Interviewer: The binder covers a patch of helices and neighbouring loops on a winged helix-turn-helix domain-containing protein from Pseudomonadota.

The target: MTARLRYQVRIMLDDKIALGPGKASLLEAIGRHGSISAAAREMGMSYTRAWALVDAMNRCFRQPLVLTVTGGKRGGGAEVSEAGYEVLRQYRAMEAAADGALEGLFDAMRPSLRDRPDLPEESSR

The starting 93-residue minibinder: MSESEREARRRELKAEADAKRAQDDARVLRIMELKASGNPDKDEMRRLYEEGKEIGAQILDIYEQLGPEAIEEAAEVDVRLELIQRIYEDVMQ

Structure prediction before any mutation:
């Protein structure tokens, strides 16, 4: 198994996650579908879970990121607001910046990593 | 759209969702019968499972149009979908 860097950018407001990888992906899916329910299905999550994530995001930002609308695009009731697209753009830019900053630092550490963890072998194999 | 028109539309959506939920009861009963059998027809189980996902999606789309006041009803549909998925997976093993 080759060593790899794994991290997530999560924006906290007090003890709440205002935005993270899952919520950012949900915003993108809502933008594509015009519907929280359709976005939920694409992401393999329940509608009420997706709805709760939207509600939590909207409670953390000064402007709602997702708007409910009558007669949304595909008969759904949701769209991503202007504020939502701007916040999403900023979040993805943070991820890109972090990727760039960390790449060389992780590469410098790589020679210090074993190819595999030094673990006791199972004698009963 | 006027307030009167919005209220009439809401009534229509609620009635449609209720009708779809009622129609789906026979499908759920048939799934429970198949689960209880010692050798369930797997083709029938698959068909009923796929039909239920489509009907559930239609009901949830209606509840989304109704907004937050329908979230408890939507949760009931989500619970049913999750339960049926677990039964399906168990039977199809």
């Amino acid at each position: 198994m080759t060593a790899r860097l794994r991290y997530q950018v999560r924006i906290m407001l007090d003890d709440k996650i205002a935005l993270g990888p899952g919520k950012a992906s949900l915003l993108e899916a809502i933008g594509r579908h015009g519907s929280i329910s359709a976005a939920a299905r694409e992401m393999g999550m329940s509608y009420t879970r997706a709805w709760a994530l939207v509600d939590a995001m909207n409670r953390c930002f000064r402007q709602p990121l997702v708007l409910t609308v009558t007669g949304g695009k595909r008969g759904g009731g949701a769209e991503v607001s202007e504020a939502g697209y701007e916040v999403l753009r900023q979040y993805r830019a943070m991820e890109a910046a972090a990727d760039g900053a960390l790449e060389g630092l992780f590469d410098a550490m790589r020679p210090s990593l074993r190819d595999r963890p030094d673990l006791p072998e199972e004698s009963s194999r | 759209m006027s307030e009167s028109e919005r209220e009439a539309r809401r009534r229509e959506l609620k009635a449609e969702a209720d009708a779809k939920r009622a129609q789906d009861d026979a499908r759920v009963l048939r799934i429970m019968e198949l689960k209880a059998s010692g050798n369930p027809d797997k083709d029938e189980m698959r068909r009923l499972y796929e039909e239920g996902k489509e009907i559930g999606a239609q009901i949830l789309d209606i509840y989304e149009q109704l907004g937050p006041e329908a979230i408890e009803e939507a949760a009931e549909v989500d619970v049913r979908l999750e339960l049926i998925q677990r039964i399906y997976e168990d039977v199809m093993q």

What are we comparing?

Designer: Each step mutates the template, the best design so far. Structures and outcomes are all computer predictions, with nothing measured. Mutated residues are the binder's, and the partners they touch are the target's.

Interviewer: We begin with Gln65Glu/Asp78Glu. Gln65 hydrogen-bonds to Gly75's backbone; Asp78 bonds to Thr48 and the backbone of Tyr47 and Thr48. Is this predicted to strengthen binding?

Designer: No, it probably weakens it greatly. No reliable pose emerges. Glutamate may overshoot the backbone groups that aspartate fits, though either mutation could be responsible.

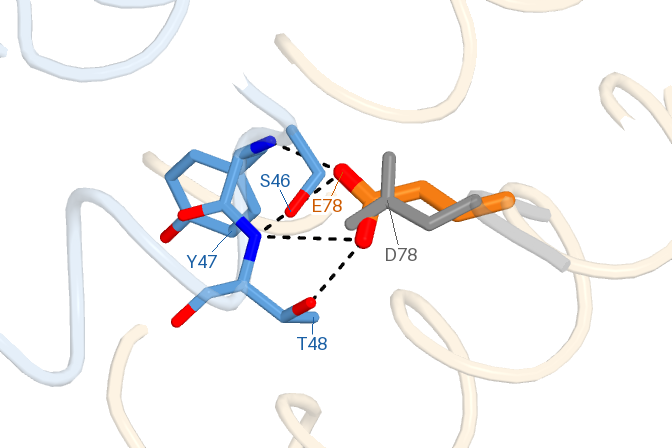
Asp78Glu beside Ser46, Tyr47 and Thr48, with old side chains gray, new ones orange and target residues blue. Throughout, dashed lines are the polar contacts of just the one model drawn; a bond that most other predictions lack is treated as absent in the text.

Interviewer: In Leu60Val/Ile71Arg, Leu60 rests on Tyr47, and Ile71 on Thr48 and Trp51. Does modelled binding improve?

Designer: No, predicted binding declines sharply. The placement becomes uncertain, perhaps because valine reaches less far and arginine brings charge to a greasy contact.

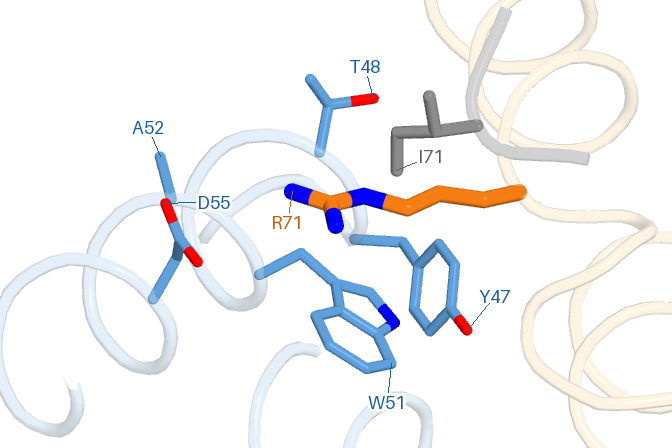
Ile71Arg near Thr48, Trp51 and Asp55.

Interviewer: Leu60Phe/Leu81Arg changes that leucine on Tyr47, plus a third-helix residue without a steady partner. Keep, cut or indifferent?

Designer: Keep; modelled binding improves, making this the template. Phe60 still meets Tyr47, plausibly offering a broader face. Arg81 finds no lasting contact, but its contribution cannot be separated.

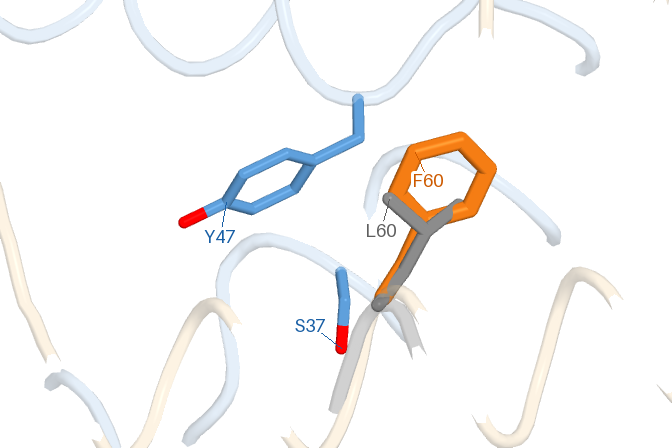
Leu60Phe with Ser37 and Tyr47.

Interviewer: Take Phe60Met/Glu64Ala. Phe60 touches Tyr47, while Glu64 hydrogen-bonds to Ser35, Ile36 and Ser37. Does this improve or spoil computed binding?

Designer: It spoils predicted binding badly, leaving no dependable pose. Losing a ring while shrinking residue 64 probably leaves the interface underfilled.

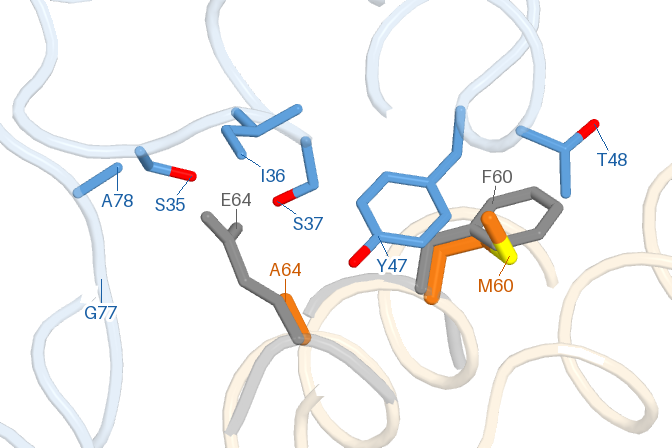
Phe60Met/Glu64Ala overlaid on the template's pose, near Ser35, Ile36, Ser37 and Tyr47.

Interviewer: Lys53Glu/Glu64Phe replaces a lysine with no steady partner and that same hydrogen-bonding glutamate. Would it raise or lower predicted binding?

Designer: Raise it greatly, most likely, and it becomes the template. The binder shifts: Phe64 nestles against Ile36, Trp51, Val54 and Thr68, Phe60 reaches Ile36, and Glu53 grazes Arg41 and Tyr47. The binder's Glu54 takes over Asp61's salt bridge to Arg41. Burying a ring in that largely hydrophobic patch may explain the gain, though neither mutation appears alone.

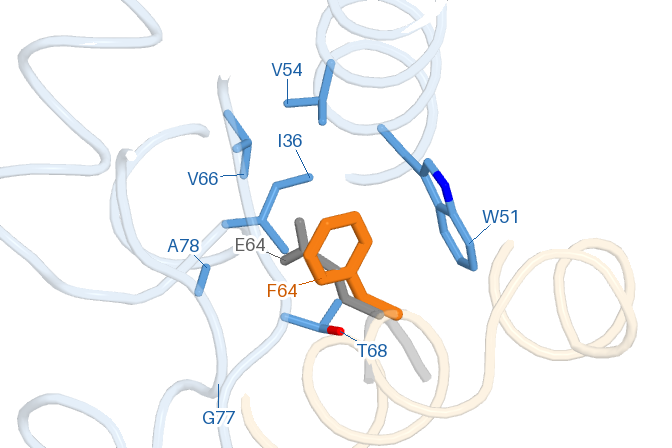
Glu64Phe among Ile36, Trp51, Val54 and Thr68, with the old binder overlaid on the new pose.

Interviewer: Phe64Tyr/Gly67Trp alters that ring and a loop glycine brushing Trp51. Would you expect it to destabilise the complex?

Designer: Yes, probably severely. No convincing arrangement remains. The hydroxyl may be buried without a partner, or tryptophan may crowd the loop.

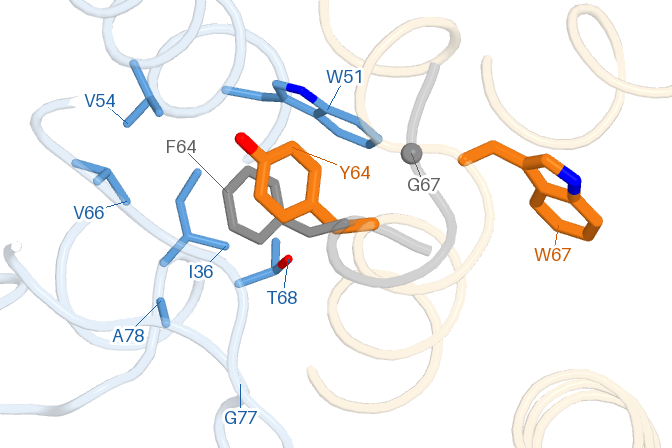
Phe64Tyr/Gly67Trp overlaid on the template's pose, near Ile36, Trp51, Val54 and Thr68.

Interviewer: For Arg9Leu/Ile71Thr, first-helix Arg9 skims Thr70 and Gly71, and the binder's Ile71 now only grazes Trp51. Is this predicted to strengthen binding?

Designer: No, it is probably neutral, so the template stays. Leu9 settles on Thr70, Thr71 still skims Trp51, and Phe64 adds Ala78. Both mutated positions seem peripheral.

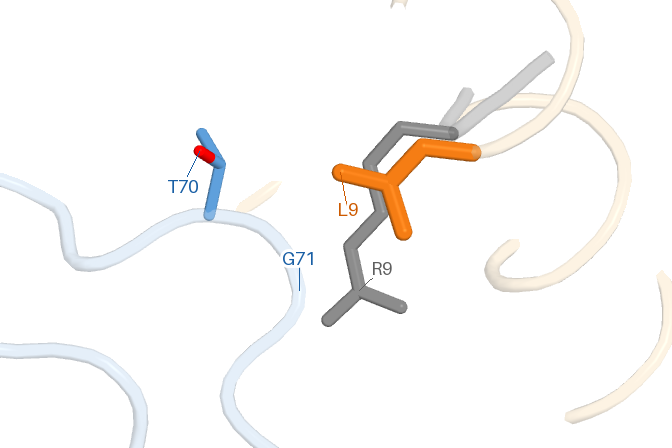
Arg9Leu beside Thr70 and Gly71.

Interviewer: With Asp61Asn/Ala74Lys, Asp61 hydrogen-bonds to Ser35 and Ser37, and Ala74 lies against Trp51. Is modelled binding improved?

Designer: No, it falls steeply in the prediction, and the pose is unresolved. Neutral asparagine may accept those hydrogen bonds less well, and lysine may not fit against the ring.

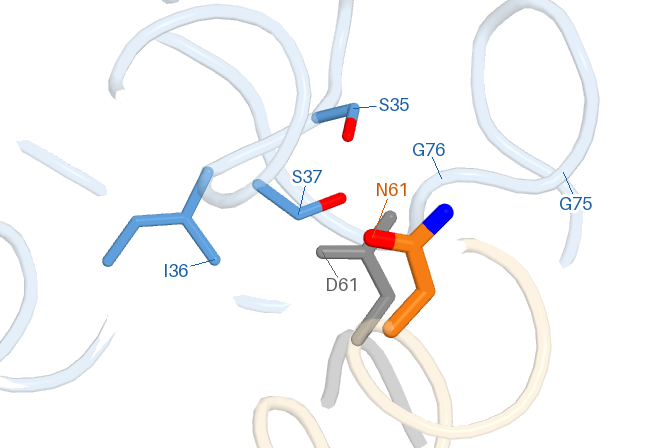
Asp61Asn overlaid on the template's pose, near Ser35, Ser37 and Gly76.

Interviewer: Give me a call on Glu53Tyr/Ala75Leu. Glu53 lightly touches Arg41 and Tyr47; Ala75 lightly touches Thr48.

Designer: Cut; computed binding worsens greatly. Tyr53 stays marginal, Leu75 meets Thr48, and Ile71 regains Trp51, but the binder's Glu54 loses its salt bridge. Less negative charge near Arg41 might hurt, although the contacts hardly explain such a drop.

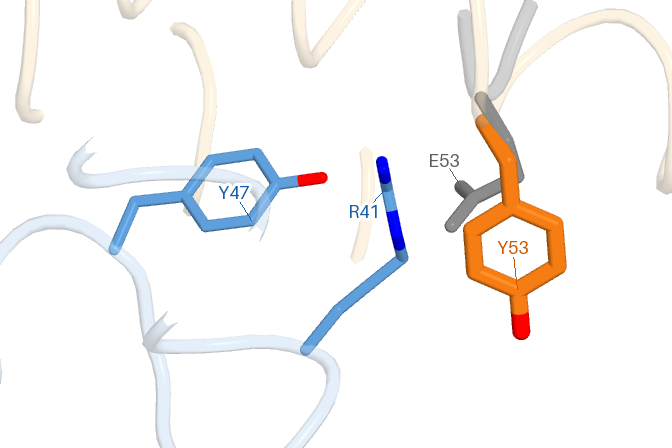
Glu53Tyr beside Arg41 and Tyr47.

Interviewer: What about Phe60Tyr/Gln65Tyr? Phe60 now sits among Ile36, Ser37, Tyr47, Thr48 and Trp51, and Gln65 touches Gly77. Does it help or harm?

Designer: It is predicted to harm binding greatly, with no trustworthy pose. Position 60's enclosure may lack room for a hydroxyl, though Tyr65 could also interfere.

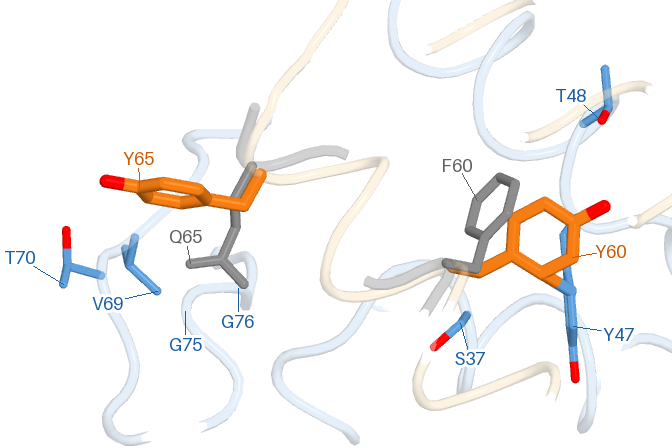
Phe60Tyr/Gln65Tyr near Ser37, Tyr47, Thr48 and Thr70.

Interviewer: Phe60Leu/Arg81Leu restores both original leucines, replacing the enclosed ring and an arginine now leaning on Tyr47. Is binding expected to rise or fall?

Designer: Fall a long way, most likely. The binder finds no settled position. Leucines served in the starting pose, so the shifted one apparently depends on Phe60, Arg81 or both.

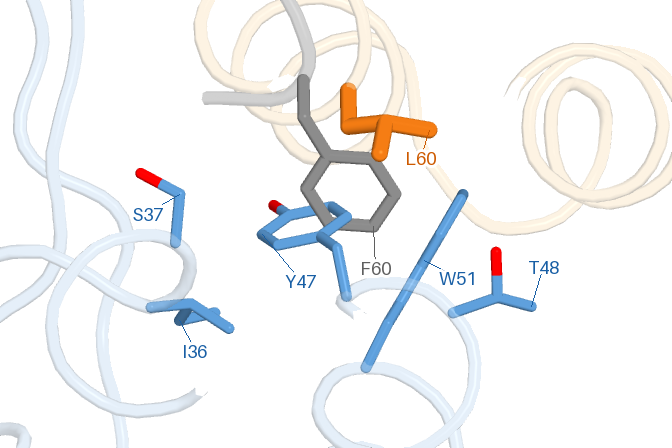
Phe60Leu among Ile36, Tyr47, Thr48 and Trp51.

Interviewer: Phe60Tyr/Asp78Leu changes that ring and the aspartate bonded to Tyr47 and Thr48. Would you expect it to destabilise the complex?

Designer: Yes, the modelled complex is heavily destabilised and its geometry uncertain. Leucine's side chain cannot make those hydrogen bonds, and Tyr60 is again a suspect.

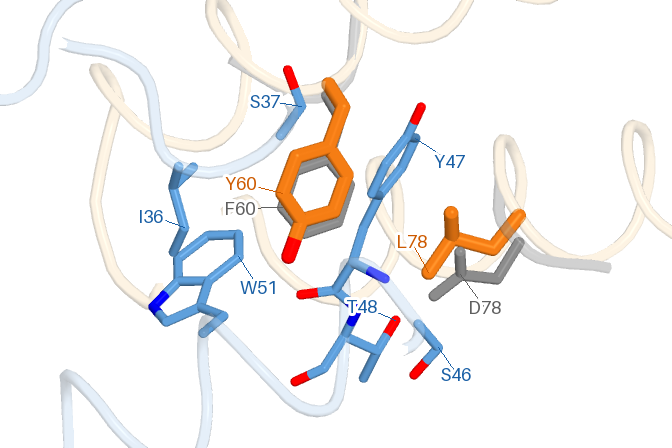
Phe60Tyr/Asp78Leu overlaid on the template's pose, near Ser46, Tyr47, Thr48 and Trp51.

Interviewer: In Ala57Phe/Asp61Thr, Ala57's backbone bonds to Ser37, and Asp61 holds both serines. Is this expected to strengthen binding?

Designer: No, it probably weakens it drastically, giving no credible pose. Phenylalanine may crowd the close approach to Ser37, while threonine lacks aspartate's charge.

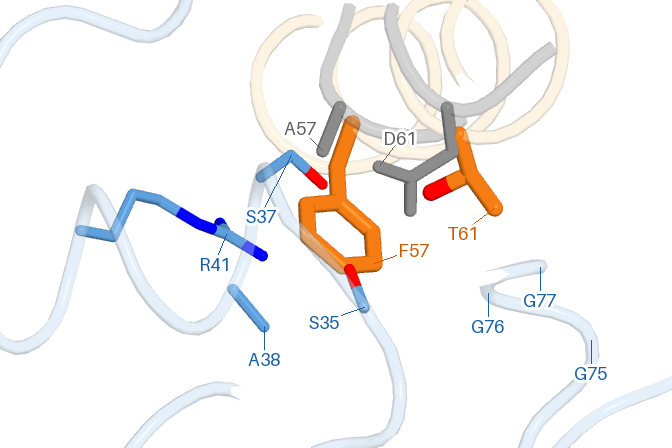
Ala57Phe/Asp61Thr overlaid on the template's pose, near Ser35, Ser37 and Arg41.

Interviewer: Ala57Glu/Ile71Gln replaces that alanine by Ser37 and the isoleucine skimming Trp51. Does computed binding improve on the template?

Designer: No, predicted binding declines. Glu57 keeps the backbone bond and forms a salt bridge with Arg41, while Gln71 touches Trp51 and bonds to Asp55. But the binder's Glu54 loses Arg41, so one bridge may merely replace another. The contacts leave the decline unexplained.

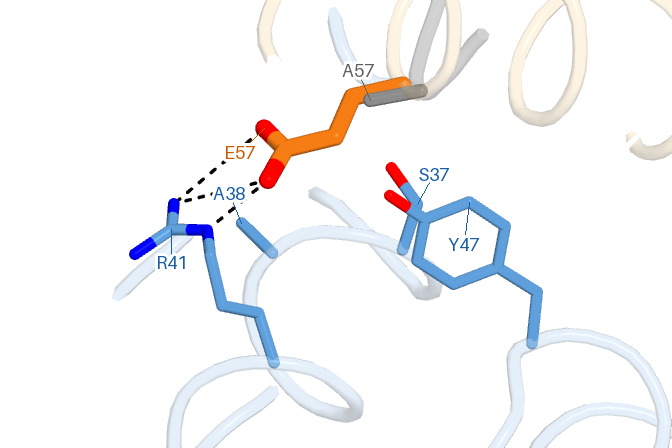
Ala57Glu with Ser37, Arg41 and Tyr47.

Interviewer: Asp61Asn/Ala75Asp changes the serine-binding aspartate and the alanine grazing Thr48. Keep, cut or indifferent?

Designer: Cut; expected binding is far worse, without a clear pose. Both Asn61 variants fare this way, suggesting the carboxylate matters, though each carries another mutation.

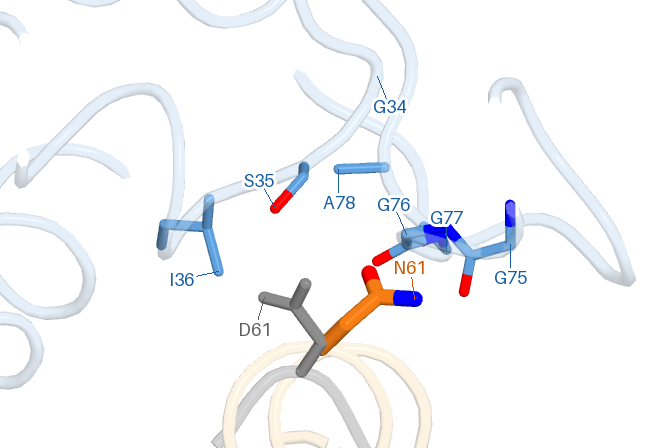
Asp61Asn overlaid on the template's pose, near Ser35, Ile36 and Gly76.

Interviewer: Ala57Asn/Gly67Leu enlarges the alanine bonded to Ser37 and the glycine near Trp51. Does it improve or spoil predicted binding?

Designer: It spoils modelled binding severely, and the docking becomes unreliable. Since the larger Glu57 retains a pose, I suspect the loop needs glycine's flexibility, but that is inference.

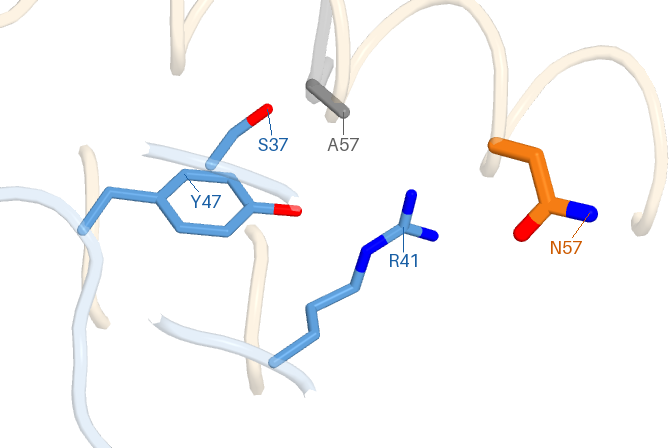
Ala57Asn overlaid on the template's pose, near Ser37, Arg41 and Tyr47.

Interviewer: Ala57Gly/Gln65Ile involves the same alanine and the glutamine on Gly77. Would it raise or lower predicted binding?

Designer: Raise it, most likely, so this is the new template. Gly57 keeps the Ser37 bond, and Ile65 touches both Thr70 and Gly77. Glu53's backbone bonds to Arg41 as the binder's Glu54 loses its bridge. Glycine may permit a closer approach, and isoleucine may cover the loops better.

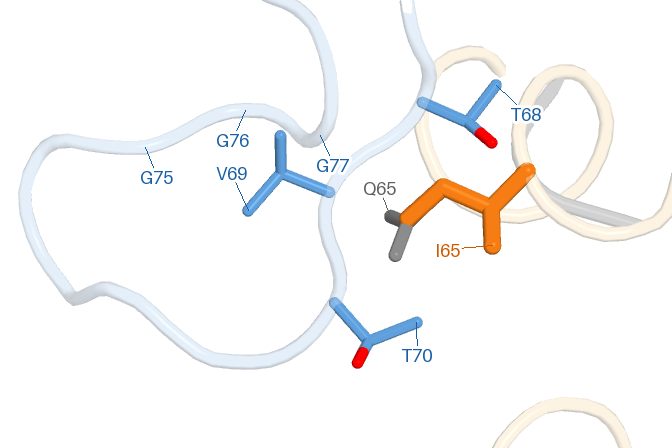
Gln65Ile near Thr70 and Gly77.

Interviewer: In Phe60Thr/Ala74Gln, Phe60 contacts Ile36, Tyr47, Thr48 and Trp51, and Ala74 contacts Trp51. Would the modelled complex be destabilised?

Designer: Yes, probably greatly. Gln74 retains Trp51, but Thr60 reaches only Ser37 and Tyr47, and Asp78 slips off Ser46. Threonine seems too small to fill the ring's space.

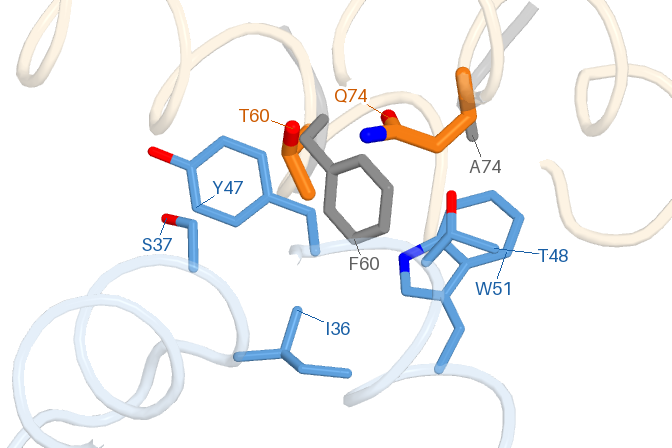
Phe60Thr/Ala74Gln among Ile36, Ser37, Tyr47 and Trp51.

Interviewer: Which design comes out best?

Designer: The one carrying Lys53Glu/Ala57Gly/Leu60Phe/Glu64Phe/Gln65Ile/Leu81Arg, predicted to bind far better than the start, with a confidently modelled interface.

Its sequence: MSESEREARRRELKAEADAKRAQDDARVLRIMELKASGNPDKDEMRRLYEEGEEIGGQIFDIYFILGPEAIEEAAEVDVRRELIQRIYEDVMQ

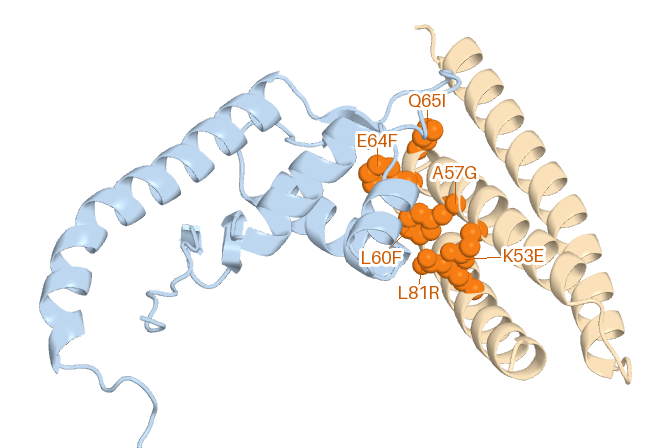
The final complex, target pale blue and binder pale orange, with side chains that differ from the start as orange spheres.

Interviewer: So what does this target want?

Designer: The predictions favor two phenylalanines on the binder's second helix: Phe60 among Ile36, Tyr47, Thr48 and Trp51, and Phe64 against Ile36, Trp51, Val54, Val66 and Thr68. Aspartates anchor them, Asp61 at Ser35 and Ser37, and Asp78 at the backbone of Tyr47 and Thr48. Around that core they favor a tiny residue at 57, isoleucine at 65, glutamate at 53 near Arg41, and arginine at 81 on Tyr47.

They disfavor tyrosine or smaller residues replacing either ring, changing either aspartate, and bulk at 67, 74 or 75. Because the mutations come in pairs, each preference is an inference.